# Reading an antibody interface, one replacement at a time

The target is an HPt domain-containing protein from Sphingomonadaceae, and the binder is an antibody Fv, with each chain numbered sequentially from its first residue.

Target sequence: MSGPDQKMEMLRERFHRRAASDRAEMVVALRQGDLPQLLRLAHGLAGIAAIFGYREVSVRASALEDGIERELDGTALADLGGALIAALDEVGGSSCDRRT

Starting design, heavy and light chains: VH: QVQLVQSGAEVKKPGSSVKVSCKASGGSIDDDLVGWVRQAPGQGLEWVGSVVPVFDTVNYARKFQGRVTITADKSSNIAYMELTSLRFEDTAVYYCARIDLLKGLERSPNGNLGMDVWGQGTTVTVSS VL: QSALTQPPSASGSPGQSVTISCTGTYNDPGLLKYLSWYQQHAGKVPKLMIFEVSKRASGVPDRFSGSKSGNTASLTVSGLQAEDEADYYCSSFVPKTPSIVFGGGTKLTVL

In silico complex, binder last:
Amino acid sequence: MSGPDQKMEMLRERFHRRAASDRAEMVVALRQGDLPQLLRLAHGLAGIAAIFGYREVSVRASALEDGIERELDGTALADLGGALIAALDEVGGSSCDRRT
Amino acid sequence: QVQLVQSGAEVKKPGSSVKVSCKASGGSIDDDLVGWVRQAPGQGLEWVGSVVPVFDTVNYARKFQGRVTITADKSSNIAYMELTSLRFEDTAVYYCARIDLLKGLERSPNGNLGMDVWGQGTTVTVSS
Amino acid sequence: QSALTQPPSASGSPGQSVTISCTGTYNDPGLLKYLSWYQQHAGKVPKLMIFEVSKRASGVPDRFSGSKSGNTASLTVSGLQAEDEADYYCSSFVPKTPSIVFGGGTKLTVL
């Protein structure tokens, strides 16, 4: 069994991998206008990020999800997607003690 | 496969406290969300609160704020819920349950954020 | 008082379909995004049936389905069987707080 510090680092690393993977898929989905894929990515991130304490990711993912469901135009969705991508980039550069 | 085994039934007087334990076997609770849900006789399920042991973060339902303390001892693989200033209406079965956070991190469709493993319940009776 | 409202009871005959509703408060449009359904037989522990509105948990038959429309989530049990007689609870994960909320439960009777 891993010690507490090793377990926290393993979970943080797994979340970082998911964030990087989702970011990459989101960039592609934005370029292609793939709204169903954007919705799936945003929906999943909003839930799990909240549990893990990555509040900014959760907030931006929820905003993108809401924007897609409200059928905002492509410019507005691109802005919301860009904000979520920026929040995902911060996950890779920061510890989990960052305030939300 | 994780299993949750809870401490035995308790009979308590009003004004006292109870501490219910929830021991995991077949896996670690470190990377789970461990939630506490109660059910009064003939009533529905009611969220009490939760802990994520690896982050040592706790969240309590507003109704229980100030009376409940939820903790986890990672070395023993046990979560605890302590409820103080007991009242007659605290008579209930208290369940622990978990969300698998590693499975929640998996890509859809397997990203499950539901409580998929439940303890057997601990009956707490408050009577004078 | 719960932010999720369920009818206290529902019933159907074997082979029929029954739908159990779970309505969120009008003022929280995100309440139903992370909604689960639990089945509880008398004297037993709850069992996760549906998560994320419409996804079946492992081992749950496909005659159980979930959906939502507007501010109401629905659990539909088709091909109703005697063993489906149980209490059913909707539950929502609310990221903003974060917290979990349960509906009041619906007792499903098979006639």

Every structure and every outcome below is computed rather than measured, so real experiments could tell a different story.

## 1. Heavy-chain Leu33Thr + Leu105Gly

The first round makes two replacements in the starting design, which serves as the reference: Leu33Thr in CDR-H1 and Leu105Gly in CDR-H3. Predicted binding is reduced, and the reference stays. In the reference, heavy-chain Leu105 rests against target Phe15, Ile48 and Phe52, and its backbone hydrogen-bonds to target Arg18. Heavy-chain Leu33 only grazes target Ile51. The variant has no clearly predicted placement, so its new contacts can't be read. Glycine has no side chain to fill the greasy space leucine occupied, which probably matters, though the two replacements are not separated.

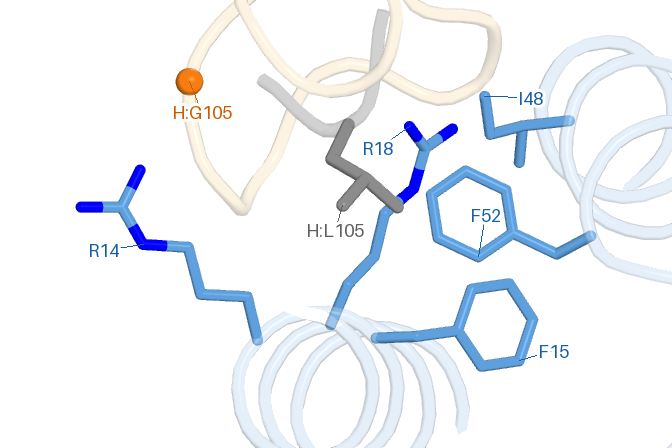
Heavy-chain Leu105Gly laid onto the earlier design's pose, near target Arg14, Phe15, Arg18, Ile48 and Phe52; the old side chain is gray, the new one orange and the target's residues blue. Each close-up shows one of several predicted models, with close polar atoms joined by dashes; the text counts only contacts that most of the models share.

## 2. Light-chain Tyr34Lys

This round changes one residue in CDR-L1, Tyr34Lys. Predicted binding is reduced, so the reference is kept. The tyrosine side chain hydrogen-bonds to the backbone of target His43 and Gly47, and lies against His43, Ala46 and Gly47. With lysine, the model finds no dependable arrangement of the two proteins. A likely reason is that lysine brings a charge but no aromatic ring to cover this small-residue surface.

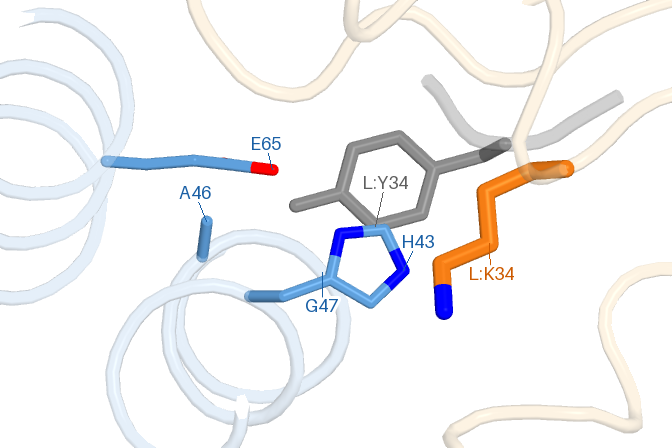
Light-chain Tyr34Lys, with target His43, Ala46, Gly47 and Glu65.

## 3. Heavy-chain Leu33Glu + Gly104Ala, light-chain Tyr34Pro

Three replacements arrive together: Leu33Glu in CDR-H1, Gly104Ala in CDR-H3 and Tyr34Pro in CDR-L1. The reference survives again, as predicted binding is reduced. Before the change, heavy-chain Gly104 offers a backbone hydrogen bond to target Arg18, and light-chain Tyr34 makes the contacts described in round 2. Afterward no trustworthy interface is predicted. Proline cannot supply tyrosine's ring or hydroxyl, a plausible part of the loss, but the round cannot divide blame among the three.

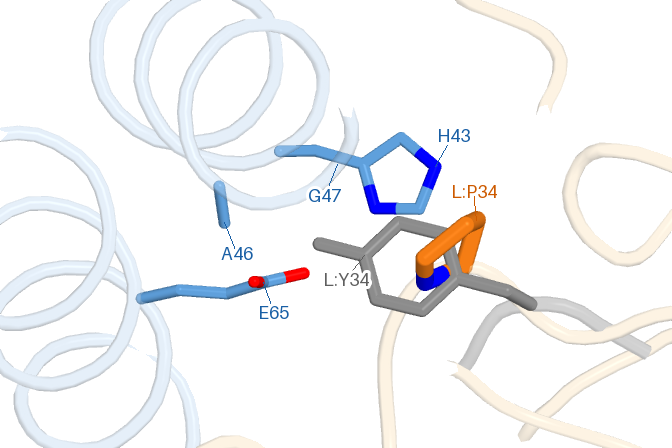
Light-chain Tyr34Pro, with target His43, Ala46, Gly47 and Glu65.

## 4. Light-chain Leu35Val

Next to Tyr34 in CDR-L1, Leu35 becomes valine. Predicted binding is unchanged, and the reference is not replaced. Neither side chain has a lasting contact with the target. The one difference seen is elsewhere, where heavy-chain Phe55 now also touches target Leu11. Swapping one modest hydrophobic residue for another, away from the target, would be expected to matter little.

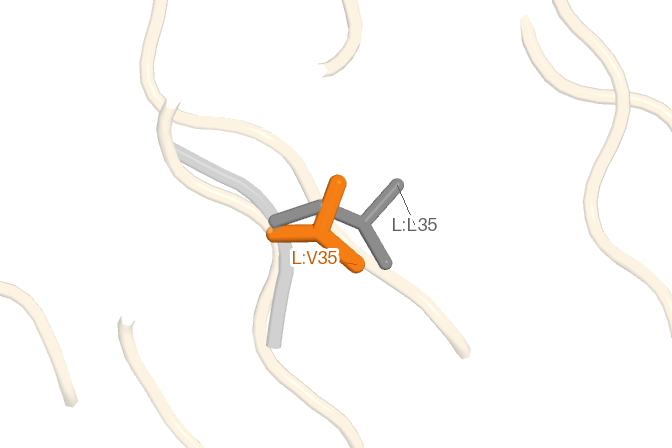
Light-chain Leu35Val, with no target residue close enough to be drawn.

## 5. Light-chain Tyr34Asp

Position 34 of the light chain is revisited, this time as Tyr34Asp. Predicted binding is reduced and the reference holds. The tyrosine's hydrogen bonds to the backbone of target His43 and Gly47, and its packing there, have no readable successor, because the variant's pose is uncertain. Aspartate is small and charged, so it probably cannot replace the broad aromatic surface. Lysine, with the opposite charge, also lowered the prediction, so the sign of the charge does not seem to be the main issue.

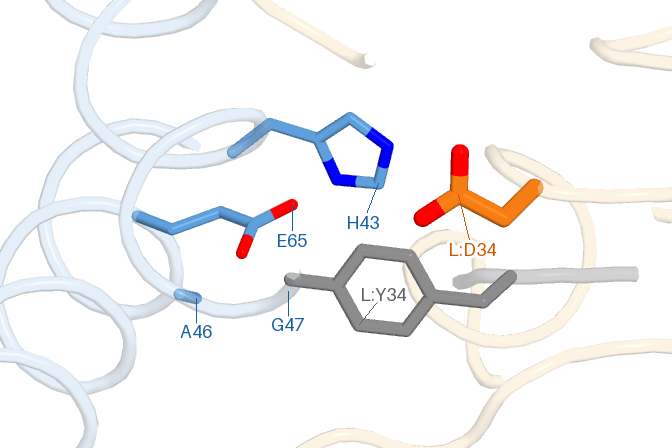
Light-chain Tyr34Asp, with target His43, Ala46, Gly47 and Glu65.

## 6. Heavy-chain Gly104Phe

In CDR-H3, Gly104 is replaced by phenylalanine. Predicted binding is improved, and this design becomes the new reference. Glycine's backbone hydrogen bond to target Arg18 is gone, but the new ring sits against target Gly44, Gly47 and Ile48. Nearby, heavy-chain Glu106 gains a salt bridge with target Arg14, while heavy-chain Arg107 loses a hydrogen bond to target Ser21 and lies near the like-charged Arg18. The gain plausibly comes from a large hydrophobic side chain covering a surface that glycine left bare.

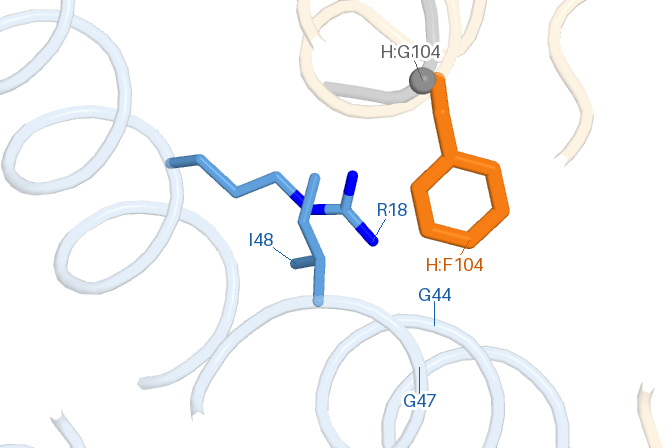
Heavy-chain Gly104Phe, with target Arg18, Gly44, Gly47 and Ile48.

## 7. Heavy-chain Leu102Gln, light-chain Phe93His

This round pairs Leu102Gln in CDR-H3 with Phe93His in CDR-L3. Predicted binding is reduced, leaving the round 6 design as the reference. There, heavy-chain Leu102 lies against target Arg14 and light-chain Phe93 against target Ile51. No confident contacts replace them. Both newcomers are more polar than the residues they displace, which may suit these contacts poorly, but neither was tried alone.

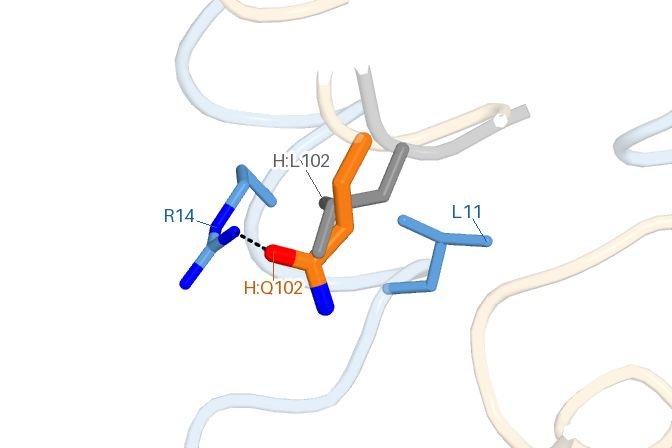
Heavy-chain Leu102Gln, with target Leu11 and Arg14.

## 8. Light-chain Lys96Glu

A single CDR-L3 replacement, Lys96Glu, reverses a charge. Predicted binding is greatly improved, and the reference moves to this design. Lysine merely brushed target Ala50; glutamate makes similarly light contact with Ala50, Arg55 and Ser62. Heavy-chain Asp31 gives up its packing against target Leu11. The contacts are too slight to account fully for so large a change, though a negative charge near Arg55 is a reasonable partial explanation.

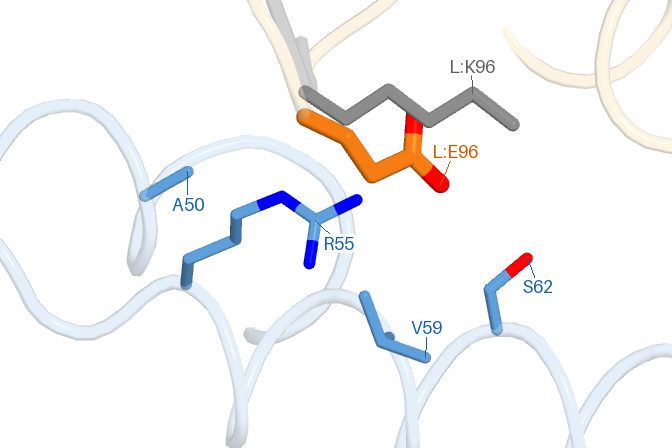
Light-chain Lys96Glu, with target Ala50, Arg55, Val59 and Ser62.

## 9. Heavy-chain Leu101Phe + Leu102Ile

Two neighbors in CDR-H3 change together, Leu101Phe and Leu102Ile. Predicted binding is improved, and the pair is carried forward in a new reference. Leu101 had rested on target Ile48 and Ile51; Phe101 rests on Ile51 and Phe52. Ile102 touches target Leu11, Arg14 and Phe52 only lightly, where Leu102 had packed against Leu11 and Arg14. Heavy-chain Phe55 and Leu105 also each lose a contact, with target Leu11 and Phe15 respectively. The contact changes are mixed, so they don't clearly explain the gain; phenylalanine's larger aromatic surface beside Phe52 may contribute.

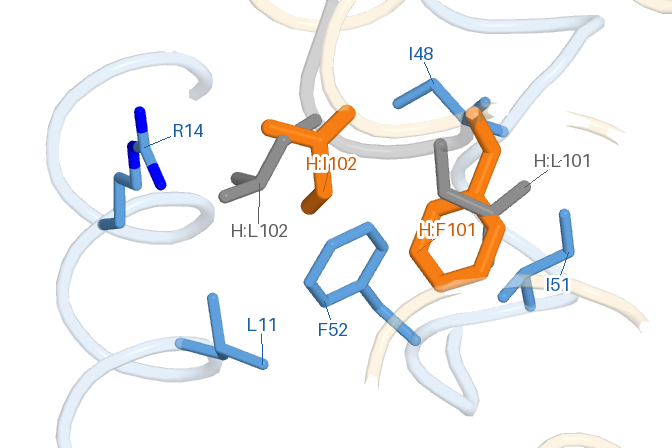
Heavy-chain Leu101Phe and Leu102Ile, with target Leu11, Arg14, Ile48, Ile51 and Phe52.

## 10. Light-chain Glu52Tyr

In CDR-L2, Glu52 becomes tyrosine. This gives reduced predicted binding, and the round 9 design remains the reference. Glutamate hydrogen-bonds to target His43, whereas tyrosine packs against the same histidine without that bond. The likely inference is that a polar, acidic partner suits His43 better here than added aromatic surface.

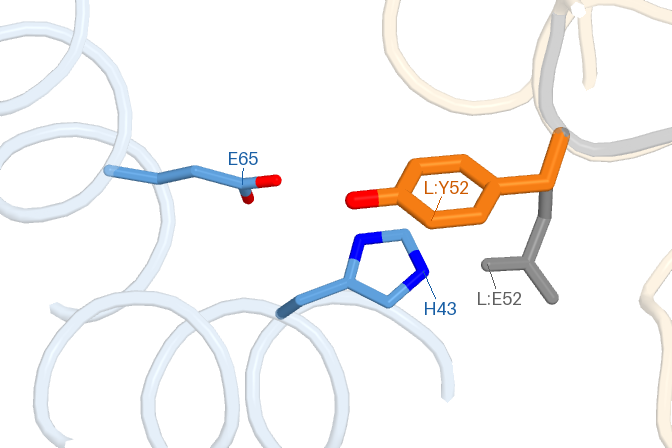
Light-chain Glu52Tyr, with target His43 and Glu65.

## 11. Heavy-chain Arg107Asp, light-chain Lys33Ser + Pro95Leu

The replacements are Arg107Asp in CDR-H3, Lys33Ser in CDR-L1 and Pro95Leu in CDR-L3. Predicted binding is greatly reduced; the reference does not move. Arg107 had a salt bridge with target Asp22, and Lys33 had one with target Asp66. Asp107 only skims target Arg18, and Ser33 keeps just a hydrogen bond to target Glu65. Leu95 stays on Ala46 but trades Gly47 for Ala50. Losing two positive charges opposite acidic target residues is the likeliest reason, although the three effects remain tangled.

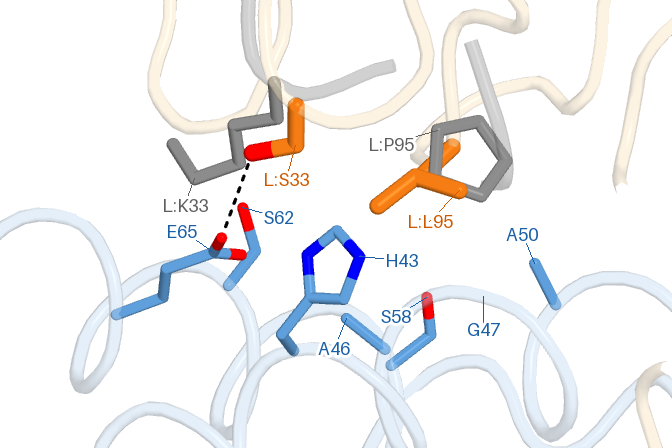
Light-chain Pro95Leu and Lys33Ser, with target His43, Ala46, Gly47, Ala50, Ser58, Ser62 and Glu65.

## 12. Heavy-chain Phe101Leu, light-chain Tyr34Leu + Phe93Lys

This round returns heavy-chain Phe101 to leucine and adds Tyr34Leu and Phe93Lys in the light chain. Predicted binding is greatly reduced, and the reference is retained. Leu101 keeps target Ile51 but loses Phe52. Leu34 still lies on His43 and Gly47 but lacks tyrosine's hydrogen bonds to their backbone. Lys93 sits against Gly47. Smaller or nonaromatic side chains at 101 and 34 plausibly weaken the fit, with no way to rank the three.

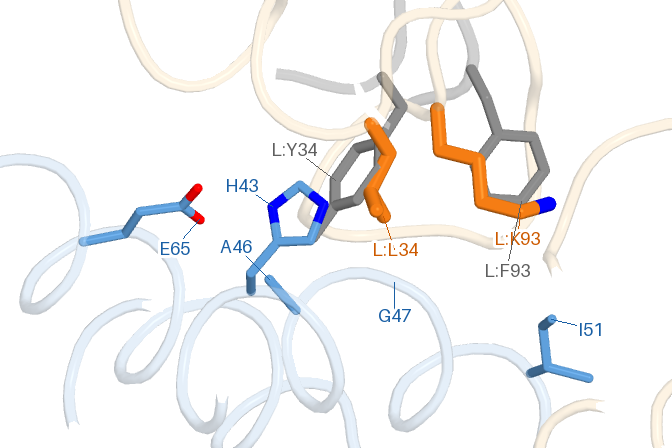
Light-chain Tyr34Leu and Phe93Lys, with target His43, Ala46, Gly47, Ile51 and Glu65.

## 13. Heavy-chain Asp31Glu + Leu113Phe, light-chain Tyr34Leu

Here Asp31Glu in CDR-H1 and Leu113Phe in CDR-H3 join Tyr34Leu in CDR-L1. Predicted binding is reduced, so nothing is carried forward. Glu31 packs against target Leu11, and Phe113 adds Ile51 to the existing contact with Gly47. Leu34, however, touches only His43 and loses the hydrogen bonds. That loss of polar contact may outweigh the gains, but the combination leaves this uncertain.

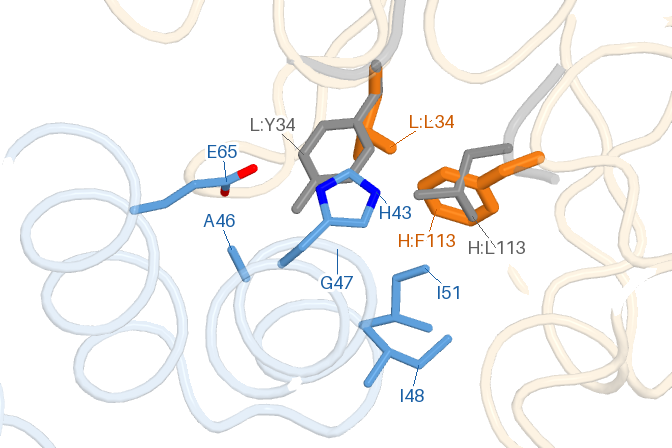
Light-chain Tyr34Leu and heavy-chain Leu113Phe, with target His43, Ala46, Gly47, Ile48, Ile51 and Glu65.

## 14. Heavy-chain Phe55Trp + Phe104Asn, light-chain Tyr34Phe

The three replacements are Phe55Trp in CDR-H2, Phe104Asn in CDR-H3 and Tyr34Phe in CDR-L1. The reference stands, since predicted binding is reduced. Trp55 keeps phenylalanine's contacts with target Met8, Arg12, Ile51 and Phe52, and its side chain adds a hydrogen bond to the backbone of Ile51. Asn104 barely reaches Arg18 and Ile48, losing Gly44 and Gly47. Phe34 keeps tyrosine's packing but not its hydrogen bonds. The losses at 104 and 34 are the likelier culprits, though neither is isolated.

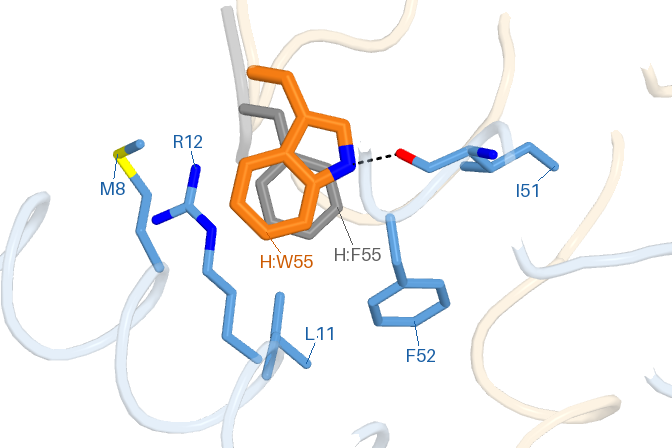
Heavy-chain Phe55Trp, with target Met8, Leu11, Arg12, Ile51 and Phe52.

## 15. Heavy-chain Phe101Leu + Phe104Gly, light-chain Glu96Lys

Three positions revert to their starting residues: Phe101Leu, Phe104Gly and light-chain Glu96Lys. Predicted binding is greatly reduced, and the reference is unaffected. Leu101 actually touches target Leu11, Ile51 and Phe52, but Gly104 has no lasting contact, and Lys96 moves from the neighborhood of Arg55 to graze Asp66. Losing the large ring at 104 and the negative charge at 96 fits the drop, without showing how much each contributes.

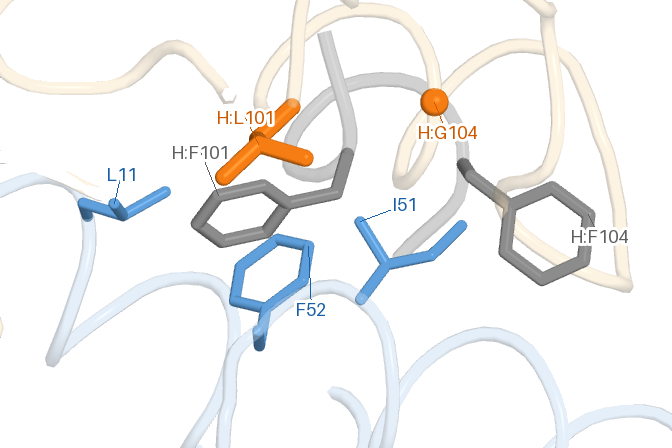
Heavy-chain Phe101Leu and Phe104Gly, the old binder laid onto the new pose, with target Leu11, Ile51 and Phe52.

## 16. Heavy-chain Arg107Lys, light-chain Gly30Ser + Pro95Leu

This round combines Arg107Lys in CDR-H3, Gly30Ser in CDR-L1 and Pro95Leu in CDR-L3. Predicted binding is improved, and the design becomes the reference. Lys107 keeps the salt bridge with target Asp22 and now also packs along Arg18, despite their like charges. Leu95 holds Ala46 and Gly47 and adds Ala50; residue 30 has no steady contact before or after. Keeping the positive charge while extending hydrophobic cover is a plausible reason, but the three are not separated.

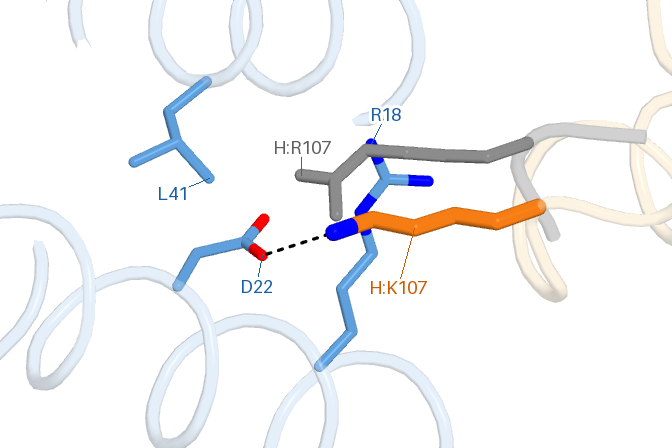
Heavy-chain Arg107Lys, with target Arg18, Asp22 and Leu41.

## The overall best design

The round 16 design is the overall best, with predicted binding greatly improved over the start. It carries heavy-chain Leu101Phe, Leu102Ile, Gly104Phe and Arg107Lys, and light-chain Gly30Ser, Pro95Leu and Lys96Glu.

Final design, heavy and light chains: VH: QVQLVQSGAEVKKPGSSVKVSCKASGGSIDDDLVGWVRQAPGQGLEWVGSVVPVFDTVNYARKFQGRVTITADKSSNIAYMELTSLRFEDTAVYYCARIDFIKFLEKSPNGNLGMDVWGQGTTVTVSS VL: QSALTQPPSASGSPGQSVTISCTGTYNDPSLLKYLSWYQQHAGKVPKLMIFEVSKRASGVPDRFSGSKSGNTASLTVSGLQAEDEADYYCSSFVLETPSIVFGGGTKLTVL

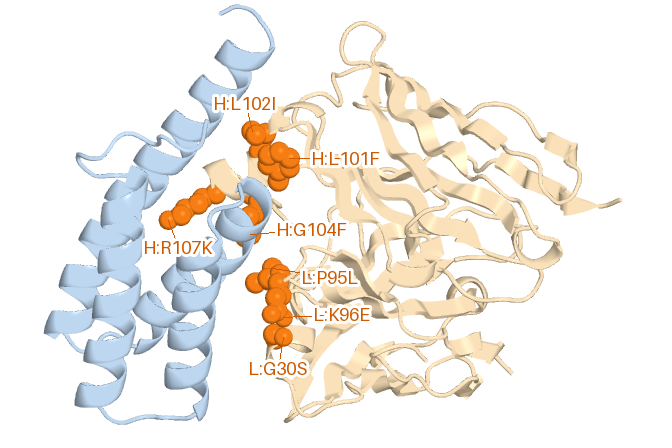
The whole final complex, with the target pale blue, the binder pale orange and the side chains that differ from the start shown as orange spheres.

## What this target wants from a binder

The predictions favor a hydrophobic CDR-H3 set among target Leu11, Ile48, Ile51 and Phe52. The clearest lesson is at heavy-chain 104, where phenylalanine alone improves on glycine; asparagine and a return to glycine appear only in weaker combinations. Phenylalanine at 101 with isoleucine at 102 is favored as a pair, and leucine at 105 looks worth keeping.

Charge should match its surroundings. Glutamate at light-chain 96, near target Arg55, is strongly favored over lysine by a single replacement. A positive residue at heavy-chain 107, facing Asp22, and lysine at light-chain 33, near Glu65 and Asp66, also look favorable, though their evidence comes from combinations.

At light-chain 34, the predictions favor tyrosine, which joins an aromatic face to hydrogen bonding around His43 and Gly47. Lysine and aspartate each fall short alone; proline, leucine and phenylalanine do so only in company. Glutamate at light-chain 52 is preferred to tyrosine beside His43, while light-chain 35 tolerates valine.

What to avoid, then, is a charge in place of Tyr34, an acidic residue facing Asp22, and small or polar side chains where CDR-H3 needs hydrophobic cover.